The target was a bacterial carrier domain-containing protein.

Target sequence: MEQKIIGIILHEVSELNEQLDHKVAIENGENAGLYGLTGVLDSLGLVTLIVAVEQAIEDELGLAISLADERAMSQKNSPFRTIGTLADYIVKVSQEEA

Starting nanobody, numbered sequentially along the chain: QVQLQESGGGLVQPGGSLRLSCAASGSISSGDLLGWYRQAPGKQREPVAISLSEDNPAYAEPVKGRFTISRDNAQNKVYLQMNSLKPEDTAVYYCWLKRSRSSRQSWGQGTQVTVSS

Structure prediction before any mutation:
Amino acid sequence: MEQKIIGIILHEVSELNEQLDHKVAIENGENAGLYGLTGVLDSLGLVTLIVAVEQAIEDELGLAISLADERAMSQKNSPFRTIGTLADYIVKVSQEEA
Amino acid sequence: QVQLQESGGGLVQPGGSLRLSCAASGSISSGDLLGWYRQAPGKQREPVAISLSEDNPAYAEPVKGRFTISRDNAQNKVYLQMNSLKPEDTAVYYCWLKRSRSSRQSWGQGTQVTVSS
């Protein structure tokens, strides 16, 4: 399940990169920085990605999850730091929603 | 399903201002994401401004300092104040809502903004 989630995130980041001046380094896989000190996304980029990932997870895996949470996005130690931490967070949220 | 209705679009000269309004048919919660997207002819719909909360807006880089998003949860409305408008701001502007704790998104029908001399 986690590998499928990582794949979905990579695809959505790849699509978002087409609109970004400073692209996410998707070649780094799950270590790619998204948000925060080592990430390239601002708040708008992050929320746009998260909403796309939520929809893709529902479409591909049948899981209805909610990741777009103002508190989570505002935290300095956000679960959205890398593709890997986002994938871990999605697994966690999917278990809590079940 | 919340219905969203935009108003306030129109034709304006470069440097001018417009204020877009969006009325929601249902209640807006403090945890809901509200915002504006735009689509220029031949381009993909892109985010412009999103209100993460009443005190936490996020803006696309080309509009920072020129556009201001605000929300009035009590009246179920969201606004976009657009100042110092440029021809590249010409697009159909869509009101957008994402419910907290749901993948569900709602879109308005769009309002045309044209910036031309």
């Amino acid at each position: 399940m986690e590998q499928k989630i990582i794949g979905i995130i990579l695809h959505e980041v790849s699509e978002l990169n087409e609109q970004l001046d400073h692209k996410v380094a998707i070649e780094n896989g799950e270590n790619a920085g998204l948000y925060g000190l080592t990430g390239v996304l601002d708040s708008l980029g992050l929320v746009t990605l998260i909403v796309a990932v939520e929809q893709a997870i529902e479409d591909e895996l049948g899981l209805a999850i909610s990741l777009a949470d103002e508190r989570a996005m505002s935290q300095k130690n956000s679960p959205f730091r890398t593709i890997g931490t986002l994938a871990d967070y999605i697994v966690k949220v999917s278990q809590e929603e079940a | 399903q919340v219905q969203l209705q935009e108003s306030g679009g129109g034709l304006v000269q470069p440097g001018g201002s417009l204020r877009l309004s969006c009325a929601a048919s249902g209640s807006i919660s403090s945890g809901d994401l509200l915002g504006w997207y735009r689509q220029a002819p031949g381009k993909q719909r892109e985010p412009v401004a999103i209100s993460l909360s009443e005190d936490n807006p996020a803006y696309a880089e080309p509009v920072k300092g020129r556009f201001t998003i605000s929300r009035d949860n009590a009246q179920n409305k969201v606004y976009l104040q657009m100042n110092s408008l440029k021809p590249e701001d010409t697009a159909v502007y869509y009101c957008w809502l994402k419910r907290s704790r749901s993948s569900r998104q709602s879109w308005g029908q769009g309002t045309q903004v044209t910036v031309s001399s």

All structures and binding outcomes here were computed predictions, and none was checked by experiment.

The first design made p.Ser100Phe in CDR3 of the starting nanobody, which served as the template until a design bettered it. Ser100 had only grazed target Ser66. For this variant, the predicted strength of binding persisted. Phe100 made the same marginal contact, so the large ring probably found little surface to bury, and the template kept its serine.

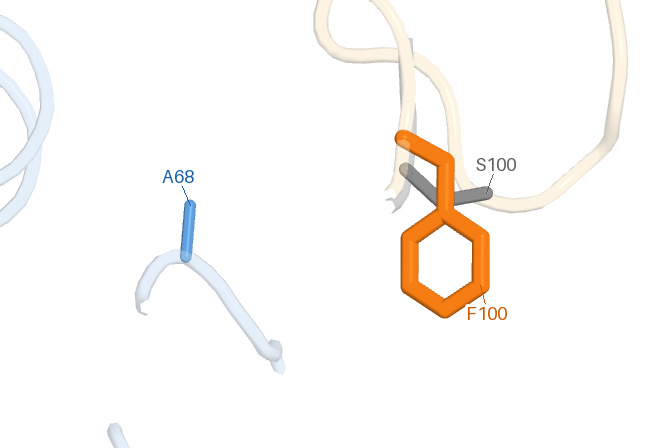
Close-up of p.Ser100Phe with target Ala68, showing the old side chain in gray, the new one in orange and the target in blue. These views use one predicted model apiece and draw its polar contacts as dashes; only those that persist from model to model count as bonds in the text.

The second design combined p.Leu33Pro in CDR1 with p.Lys98Glu in CDR3. Leu33 had lightly touched target Val47 and Ala68, and Lys98 had formed a salt bridge with target Glu54. Modeling suggested that the binder lost much of its affinity. No reliable bound structure emerged, leaving no contacts to read. Glutamate could have repelled target Glu54, and proline could have distorted the binder's backbone, but their effects were not separated.

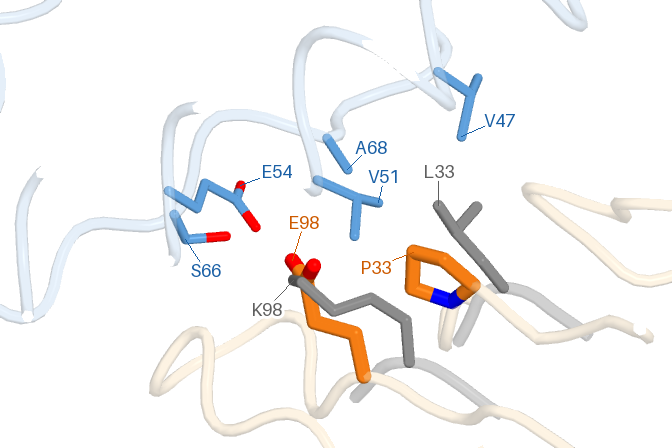
The p.Leu33Pro and p.Lys98Glu sites with target Val47, Val51, Glu54, Ser66 and Ala68.

In CDR2, p.Ile50Gln replaced a side chain that had rested against target Leu44. This mutation weakened predicted affinity. Gln50 met both Leu44 and Val47 of the target, but binder Gln44 lost its hydrogen bond to target Gln19, and binder Ala58 left target Ser43. A polar amide probably suited this hydrophobic patch less well, even though binder Glu61 no longer sat near the like charge of target Asp42.

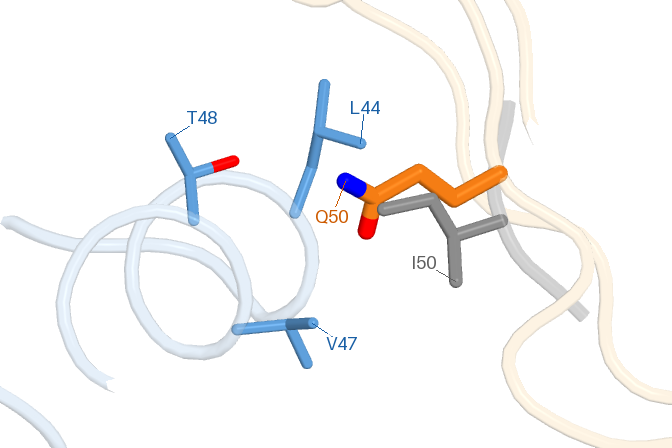
Close-up of p.Ile50Gln with target Leu44, Val47 and Thr48.

The next design paired p.Ser100Phe with p.Arg101Lys in CDR3. Ser100 had grazed target Ser66, while Arg101 had made a backbone hydrogen bond with that serine and a salt bridge with target Glu97. For the double variant, computed binding strength held about level. Lys101 kept the backbone bond and lay against Ser66, and Phe100 found no lasting partner. The salt bridge disappeared, as did the hydrogen bond from binder Asn56 to target Glu70, suggesting that neither was essential. The template was unchanged.

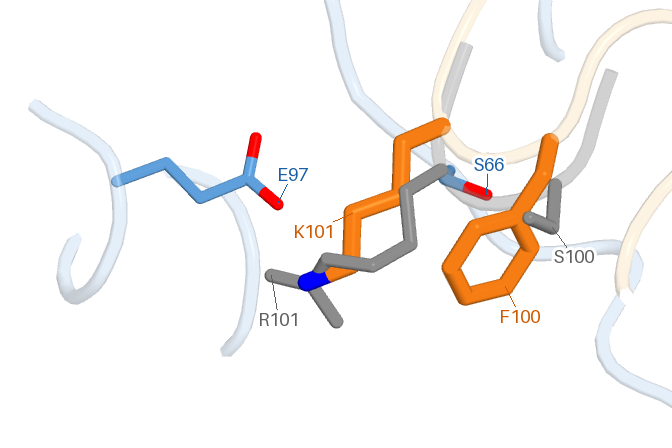
The p.Ser100Phe and p.Arg101Lys sites with target Ser66 and Glu97.

Mutations p.Leu33Ser and p.Lys98Arg altered the leucine near target Val47 and Ala68 and the lysine paired with target Glu54. Modeling indicated a large loss of affinity, and the binder could not be placed on the target with confidence. Keeping a positive charge at position 98 was therefore not enough in this pair. The loss of hydrophobic bulk at 33, the shape of arginine, or both may have been responsible.

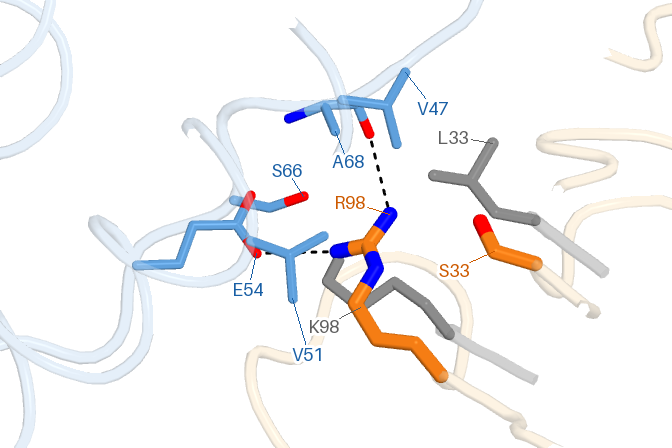
The p.Leu33Ser and p.Lys98Arg sites with target Val47, Val51, Glu54, Ser66 and Ala68.

Another design joined p.Leu52His in CDR2 to p.Lys98Tyr. Leu52 had packed against target Val47, and Lys98 had supplied the salt bridge to target Glu54. Together the mutations weakened predicted affinity. His52 contacted target Met73 instead, while Tyr98 lay against target Val51 and Glu54 and hydrogen-bonded to the latter. The hydrogen bonds to target Gln19 and Glu70 were lost. The new contacts apparently did not repay those given up, and the starting nanobody remained the template.

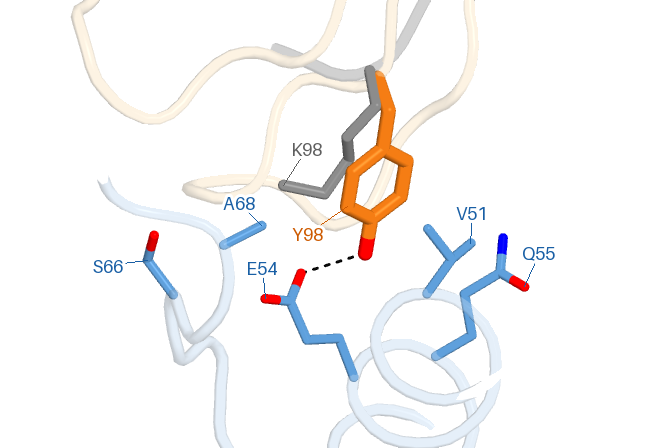
Close-up of p.Lys98Tyr with target Val51, Glu54, Gln55, Ser66 and Ala68.

In CDR3, p.Ser103Thr changed a residue that had hydrogen-bonded to target Glu58. For this variant, the predicted strength of binding grew. Thr103 preserved the bond and added packing against target Ala64. Elsewhere, binder Lys98 gained a hydrogen bond to target Ser66, and binder Asn56 lost its bond to target Glu70. Threonine likely helped by retaining the hydroxyl while filling a little more space with its methyl group. This design became the template.

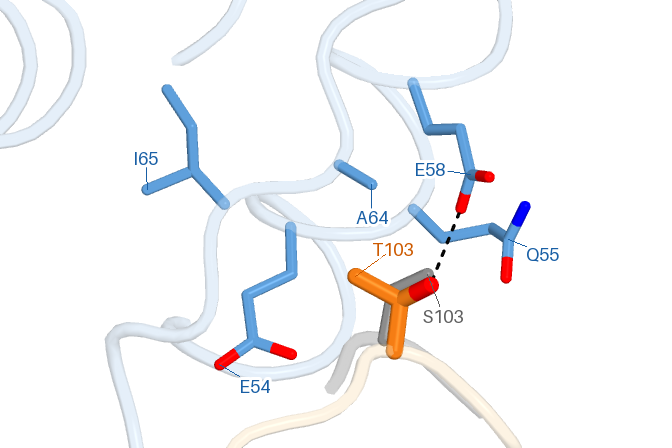
Close-up of p.Ser103Thr with target Glu54, Gln55, Glu58, Ala64 and Ile65.

On that template, p.Leu33Ala was combined with p.Leu52Tyr. Leu33 had skimmed target Val47, Val51 and Ala68, and Leu52 had rested on Val47. Modeling suggested that affinity fell sharply. Ala33 had no stable contact, whereas Tyr52 spread across target Ser43, Val47 and Met73. Binder Lys98 and Gln105 gained packing against target Val51, but the lysine lost its bond to target Ser66. Alanine may have left a gap that the added packing could not offset, although a poor fit of tyrosine was also possible.

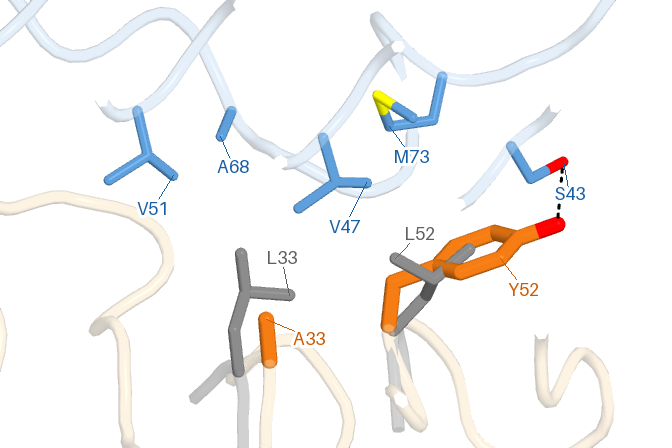
The p.Leu33Ala and p.Leu52Tyr sites with target Ser43, Val47, Val51, Ala68 and Met73.

Two CDR2 mutations followed together, p.Leu52Ser and p.Tyr59Pro. Leu52 had covered target Val47, while Tyr59 had only brushed target Asp42 and Leu44. The pair lowered predicted affinity. Ser52 made no consistent contact, and Pro59 remained just within reach of Leu44. Lost hydrophobic packing or backbone strain from proline could each have explained the decline.

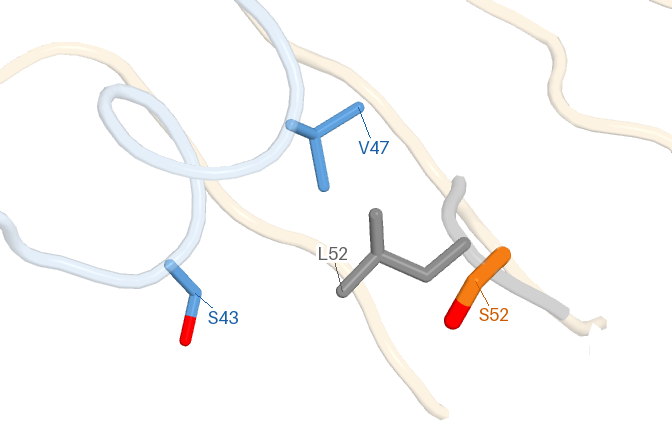
Close-up of p.Leu52Ser with target Ser43 and Val47.

The mutation p.Arg101Gln removed a positive charge that, in this template, had sat close to target Arg71. For this variant, modelled binding strength stayed much the same. Gln101 made only glancing contact with target Ser66. Any relief of repulsion seemed to count for little, consistent with the earlier tolerance of lysine here, and the mutation was not carried forward.

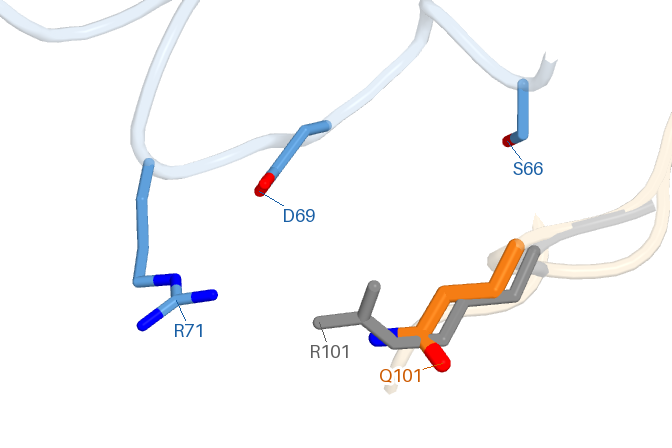
Close-up of p.Arg101Gln with target Ser66, Asp69 and Arg71.

The next design carried p.Leu33Tyr and p.Lys98Tyr. Leu33 had loosely touched target Val47, Val51 and Ala68, and Lys98 had engaged target Glu54 and Ser66. Modeling suggested that the binder lost affinity. Tyr33 packed against the residues that leucine had skimmed, and Tyr98 lay against target Val51, Glu54 and Gln55. Both Tyr98 and binder Ser100 hydrogen-bonded to Glu54. However, binder Ser102 lost its backbone bond to target Ser66, and binder Thr103 shifted its packing from target Ala64 to Glu58. Accommodating the tyrosines may have displaced CDR3.

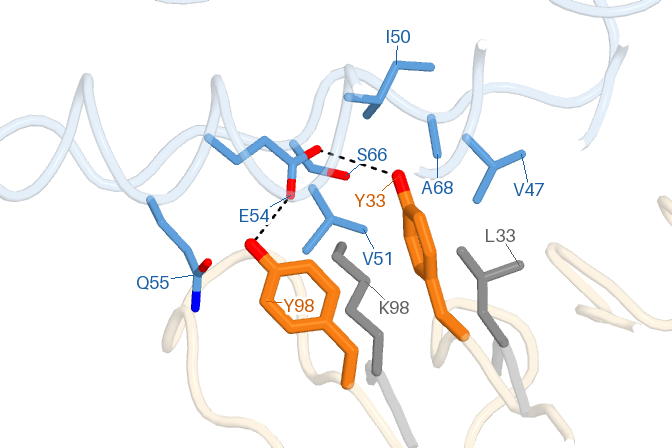
The p.Leu33Tyr and p.Lys98Tyr sites with target residues including Val47, Val51, Glu54, Gln55 and Ala68.

The same positions then received p.Leu33Phe and p.Lys98His, again replacing the loosely seated leucine and the lysine bonded to target Glu54 and Ser66. This combination improved predicted affinity. Phe33 reached across target Val47, Ala68, Asp69, Glu70 and Met73, while His98 packed against target Val51 and hydrogen-bonded to Glu54. Binder Leu52 moved from target Val47 to Glu70, and binder Asn56 regained its bond to Glu70. Binder Thr103 added contact with target Glu54, and binder Ala58 left target Ser43.

Phenylalanine plausibly filled the space between the target's helix and loop, with histidine satisfying Glu54 more compactly than tyrosine. Neither mutation was made alone on this template, and both were carried forward with Thr103.

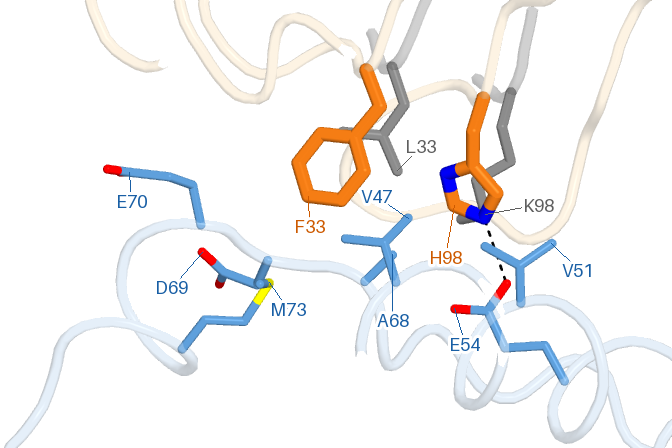
The p.Leu33Phe and p.Lys98His sites with target Val47, Val51, Glu54, Ala68, Asp69, Glu70 and Met73.

In CDR3, p.Ser102His changed a residue that had made a backbone hydrogen bond with target Ser66. For this variant, the predicted strength of binding shrank. His102 kept that bond, and binder Gln44 gained packing against target Gln19, so the contacts did not explain the loss. Serine stayed in the template.

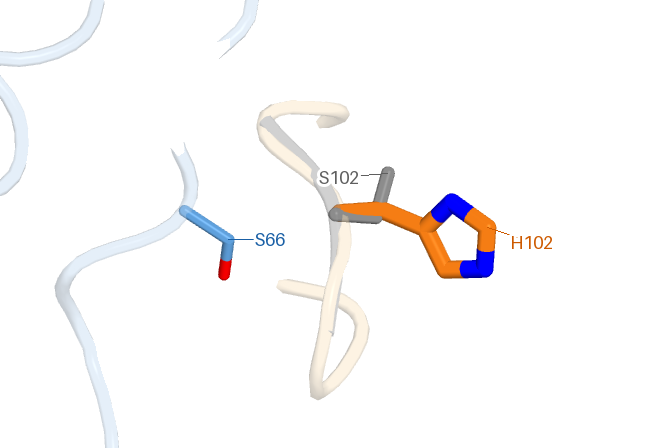
Close-up of p.Ser102His with target Ser66.

The mutation p.Ser100Phe was then made on the current template, where Ser100 had no persistent contact with the target. Modeling suggested that the binder gained affinity. Phe100 lay against target Asp69, binder Leu52 reached target Met73, and binder Ser53 met target Glu70. Binder His98 shifted its packing from target Val51 to Glu54. Because the same mutation had been neutral in the starting nanobody, the intervening changes probably positioned the ring where it could pack. This design became the template.

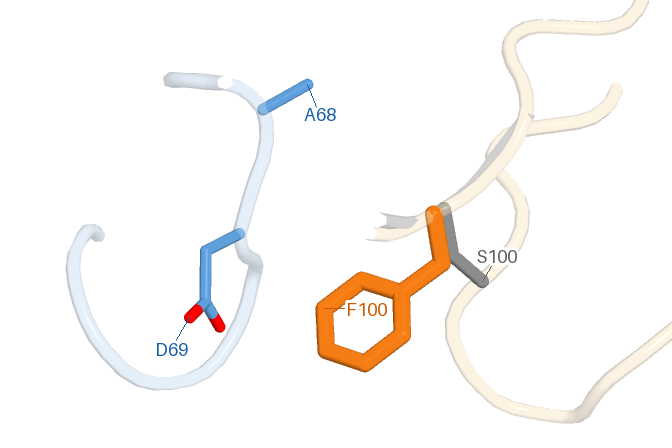
Close-up of p.Ser100Phe with target Ala68 and Asp69.

Further along CDR3, p.Gln105Ser shortened a side chain that had leaned on target Val51. The mutation weakened computed affinity. Ser105 scarcely reached the valine. Binder His98 moved onto Val51 and gave up packing against target Glu54 and Ala68, and binder Thr103 lost a backbone hydrogen bond with target Gln55. The length of glutamine likely both covered Val51 and supported the neighboring loop residues.

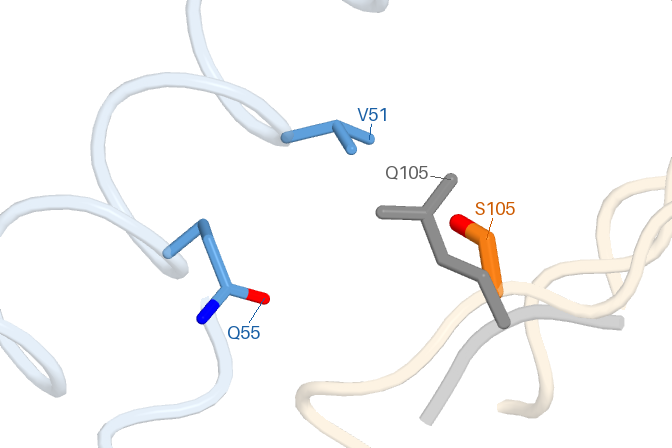
Close-up of p.Gln105Ser with target Val51 and Gln55.

In CDR2, p.Asn56Lys replaced a residue that had both packed against and hydrogen-bonded to target Glu70. For this variant, predicted binding strength was about unchanged. Lys56 still touched Glu70 but formed neither a hydrogen bond nor a salt bridge with it. A polar bond here seemed dispensable, as earlier designs had suggested, and the template retained asparagine.

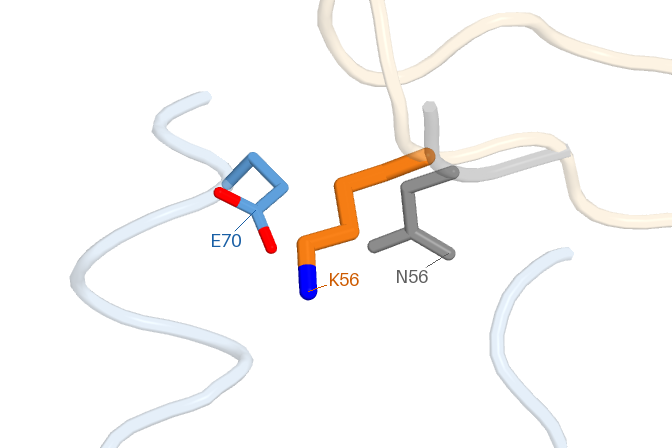
Close-up of p.Asn56Lys with target Glu70.

Another design combined p.Phe33Ile with p.Tyr59Trp. Phe33 had spanned target Val47, Ala68, Asp69, Glu70 and Met73, while Tyr59 had brushed target Leu44. Modeling pointed to a loss of affinity. Ile33 held only Val47 and Ala68, and Trp59 merely grazed target Asp42 and Leu44. Binder His98 regained contact with target Val51, and binder Arg101 approached the like charge of target Arg71. The shorter reach of isoleucine was a likely cause, though tryptophan could have contributed.

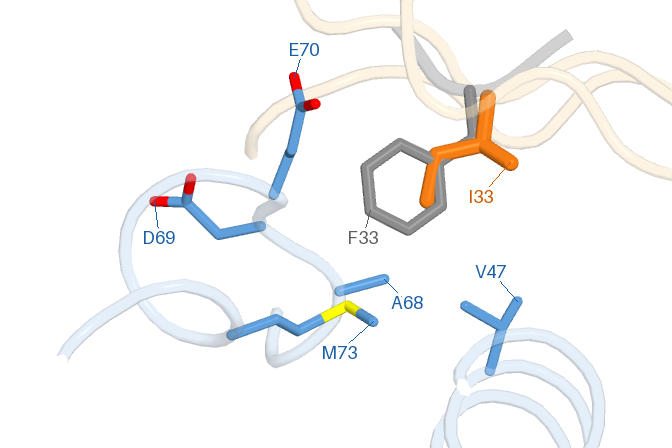
Close-up of p.Phe33Ile with target Val47, Ala68, Asp69, Glu70 and Met73.

The single mutation p.Phe33Lys replaced the same ring, which had bridged target Val47 and the stretch from Ala68 to Met73. It greatly weakened predicted affinity. Lys33 packed against Val47 and Ala68 and hydrogen-bonded to the Ala68 backbone, but missed the ring's other partners. CDR2 also rearranged: Ile50 left target Val47, and Leu52 moved onto it from target Glu70 and Met73. A new hydrogen bond from binder Ser53 to target Glu70 did not compensate. Losing the broad ring and placing a charge on a hydrophobic surface were probably both costly.

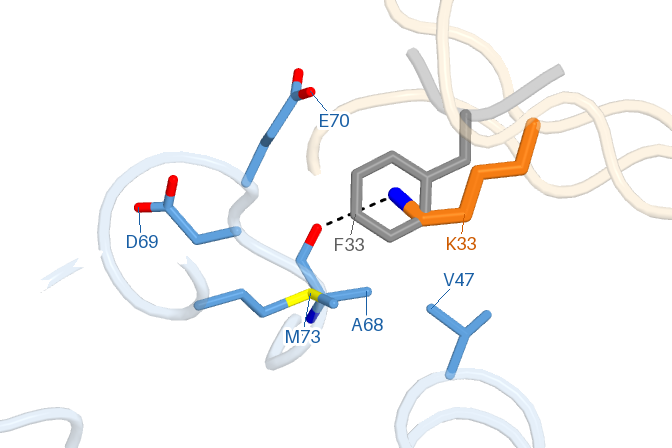
Close-up of p.Phe33Lys with target Val47, Ala68, Asp69, Glu70 and Met73.

At the base of CDR3, p.Trp96Thr removed a ring that had rested on target Val51. For this variant, the predicted strength of binding dropped steeply. Thr96 made no sustained contact. Binder Leu52, Ser53 and His98 lost packing against target Met73, Glu70 and Glu54, respectively, while new contacts appeared at target Ser43, Val47 and Thr48. Tryptophan probably helped seat the whole binding face as well as covering Val51, and it was retained.

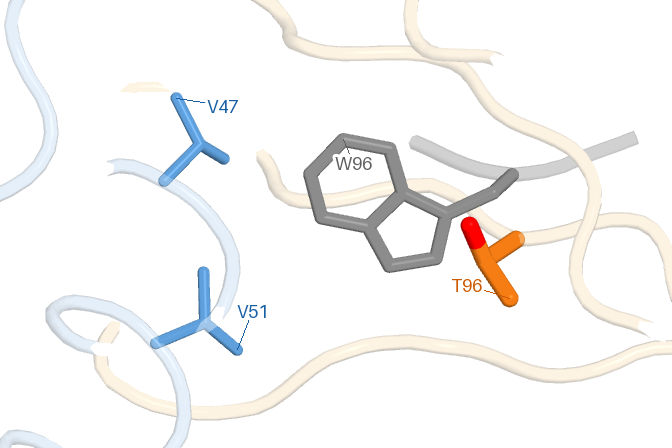
Close-up of p.Trp96Thr with target Val47 and Val51.

The best design overall carried p.Leu33Phe, p.Lys98His, p.Ser100Phe and p.Ser103Thr. It was predicted to bind far better than the starting nanobody, and its interface was modelled with confidence.

Final sequence: QVQLQESGGGLVQPGGSLRLSCAASGSISSGDFLGWYRQAPGKQREPVAISLSEDNPAYAEPVKGRFTISRDNAQNKVYLQMNSLKPEDTAVYYCWLHRFRSTRQSWGQGTQVTVSS

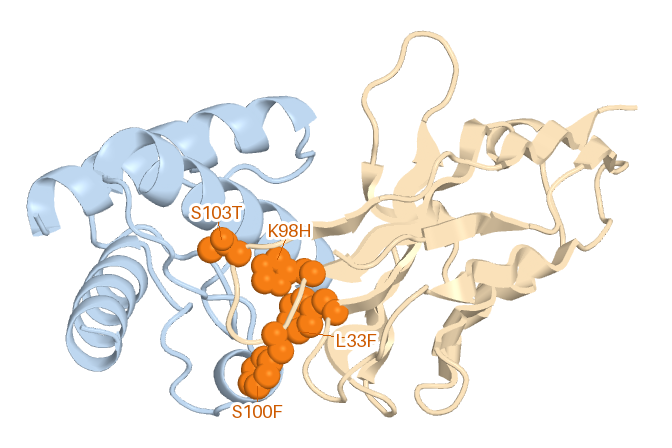
The whole final complex, with the target in pale blue, the binder in pale orange and the side chains that differ from the start as orange spheres.

The predictions favored a binder that covered the target's hydrophobic helix face at Leu44, Val47 and Val51 and extended onto the adjacent stretch from Ala64 to Met73. Binder Phe33 and Trp96 carried this interface most clearly, and both positions appeared to need a large hydrophobic ring. Hydrophobic Ile50, flanked by Pro47 and Ala58, covered target Leu44, while the long side chain of Gln105 helped cover target Val51.

At the target's acidic Glu54 and Glu58, the predictions favored compact hydrogen-bonding partners: His98, in the company of Phe33, and Thr103. Binder positions 101 and 102 held target Ser66 through backbone bonds, with serine preferred to histidine at 102. Phe100 added packing against target Asp69, but only on the later template. Binder positions 56 and 101 tolerated the substitutions tried, and improving their charge match brought no predicted gain.

The predictions argued against lysine at binder position 33, glutamine at 50 and short side chains at 96 or 105. Designs with small residues, proline, isoleucine or tyrosine at 33, replacements for Leu52 or Tyr59, or glutamate, arginine or tyrosine at 98 also fared worse, although that evidence came entirely from paired mutations. Added bulk was favored where it reached new target surface while leaving the hydrophobic packing and the CDR3 backbone bonds in place.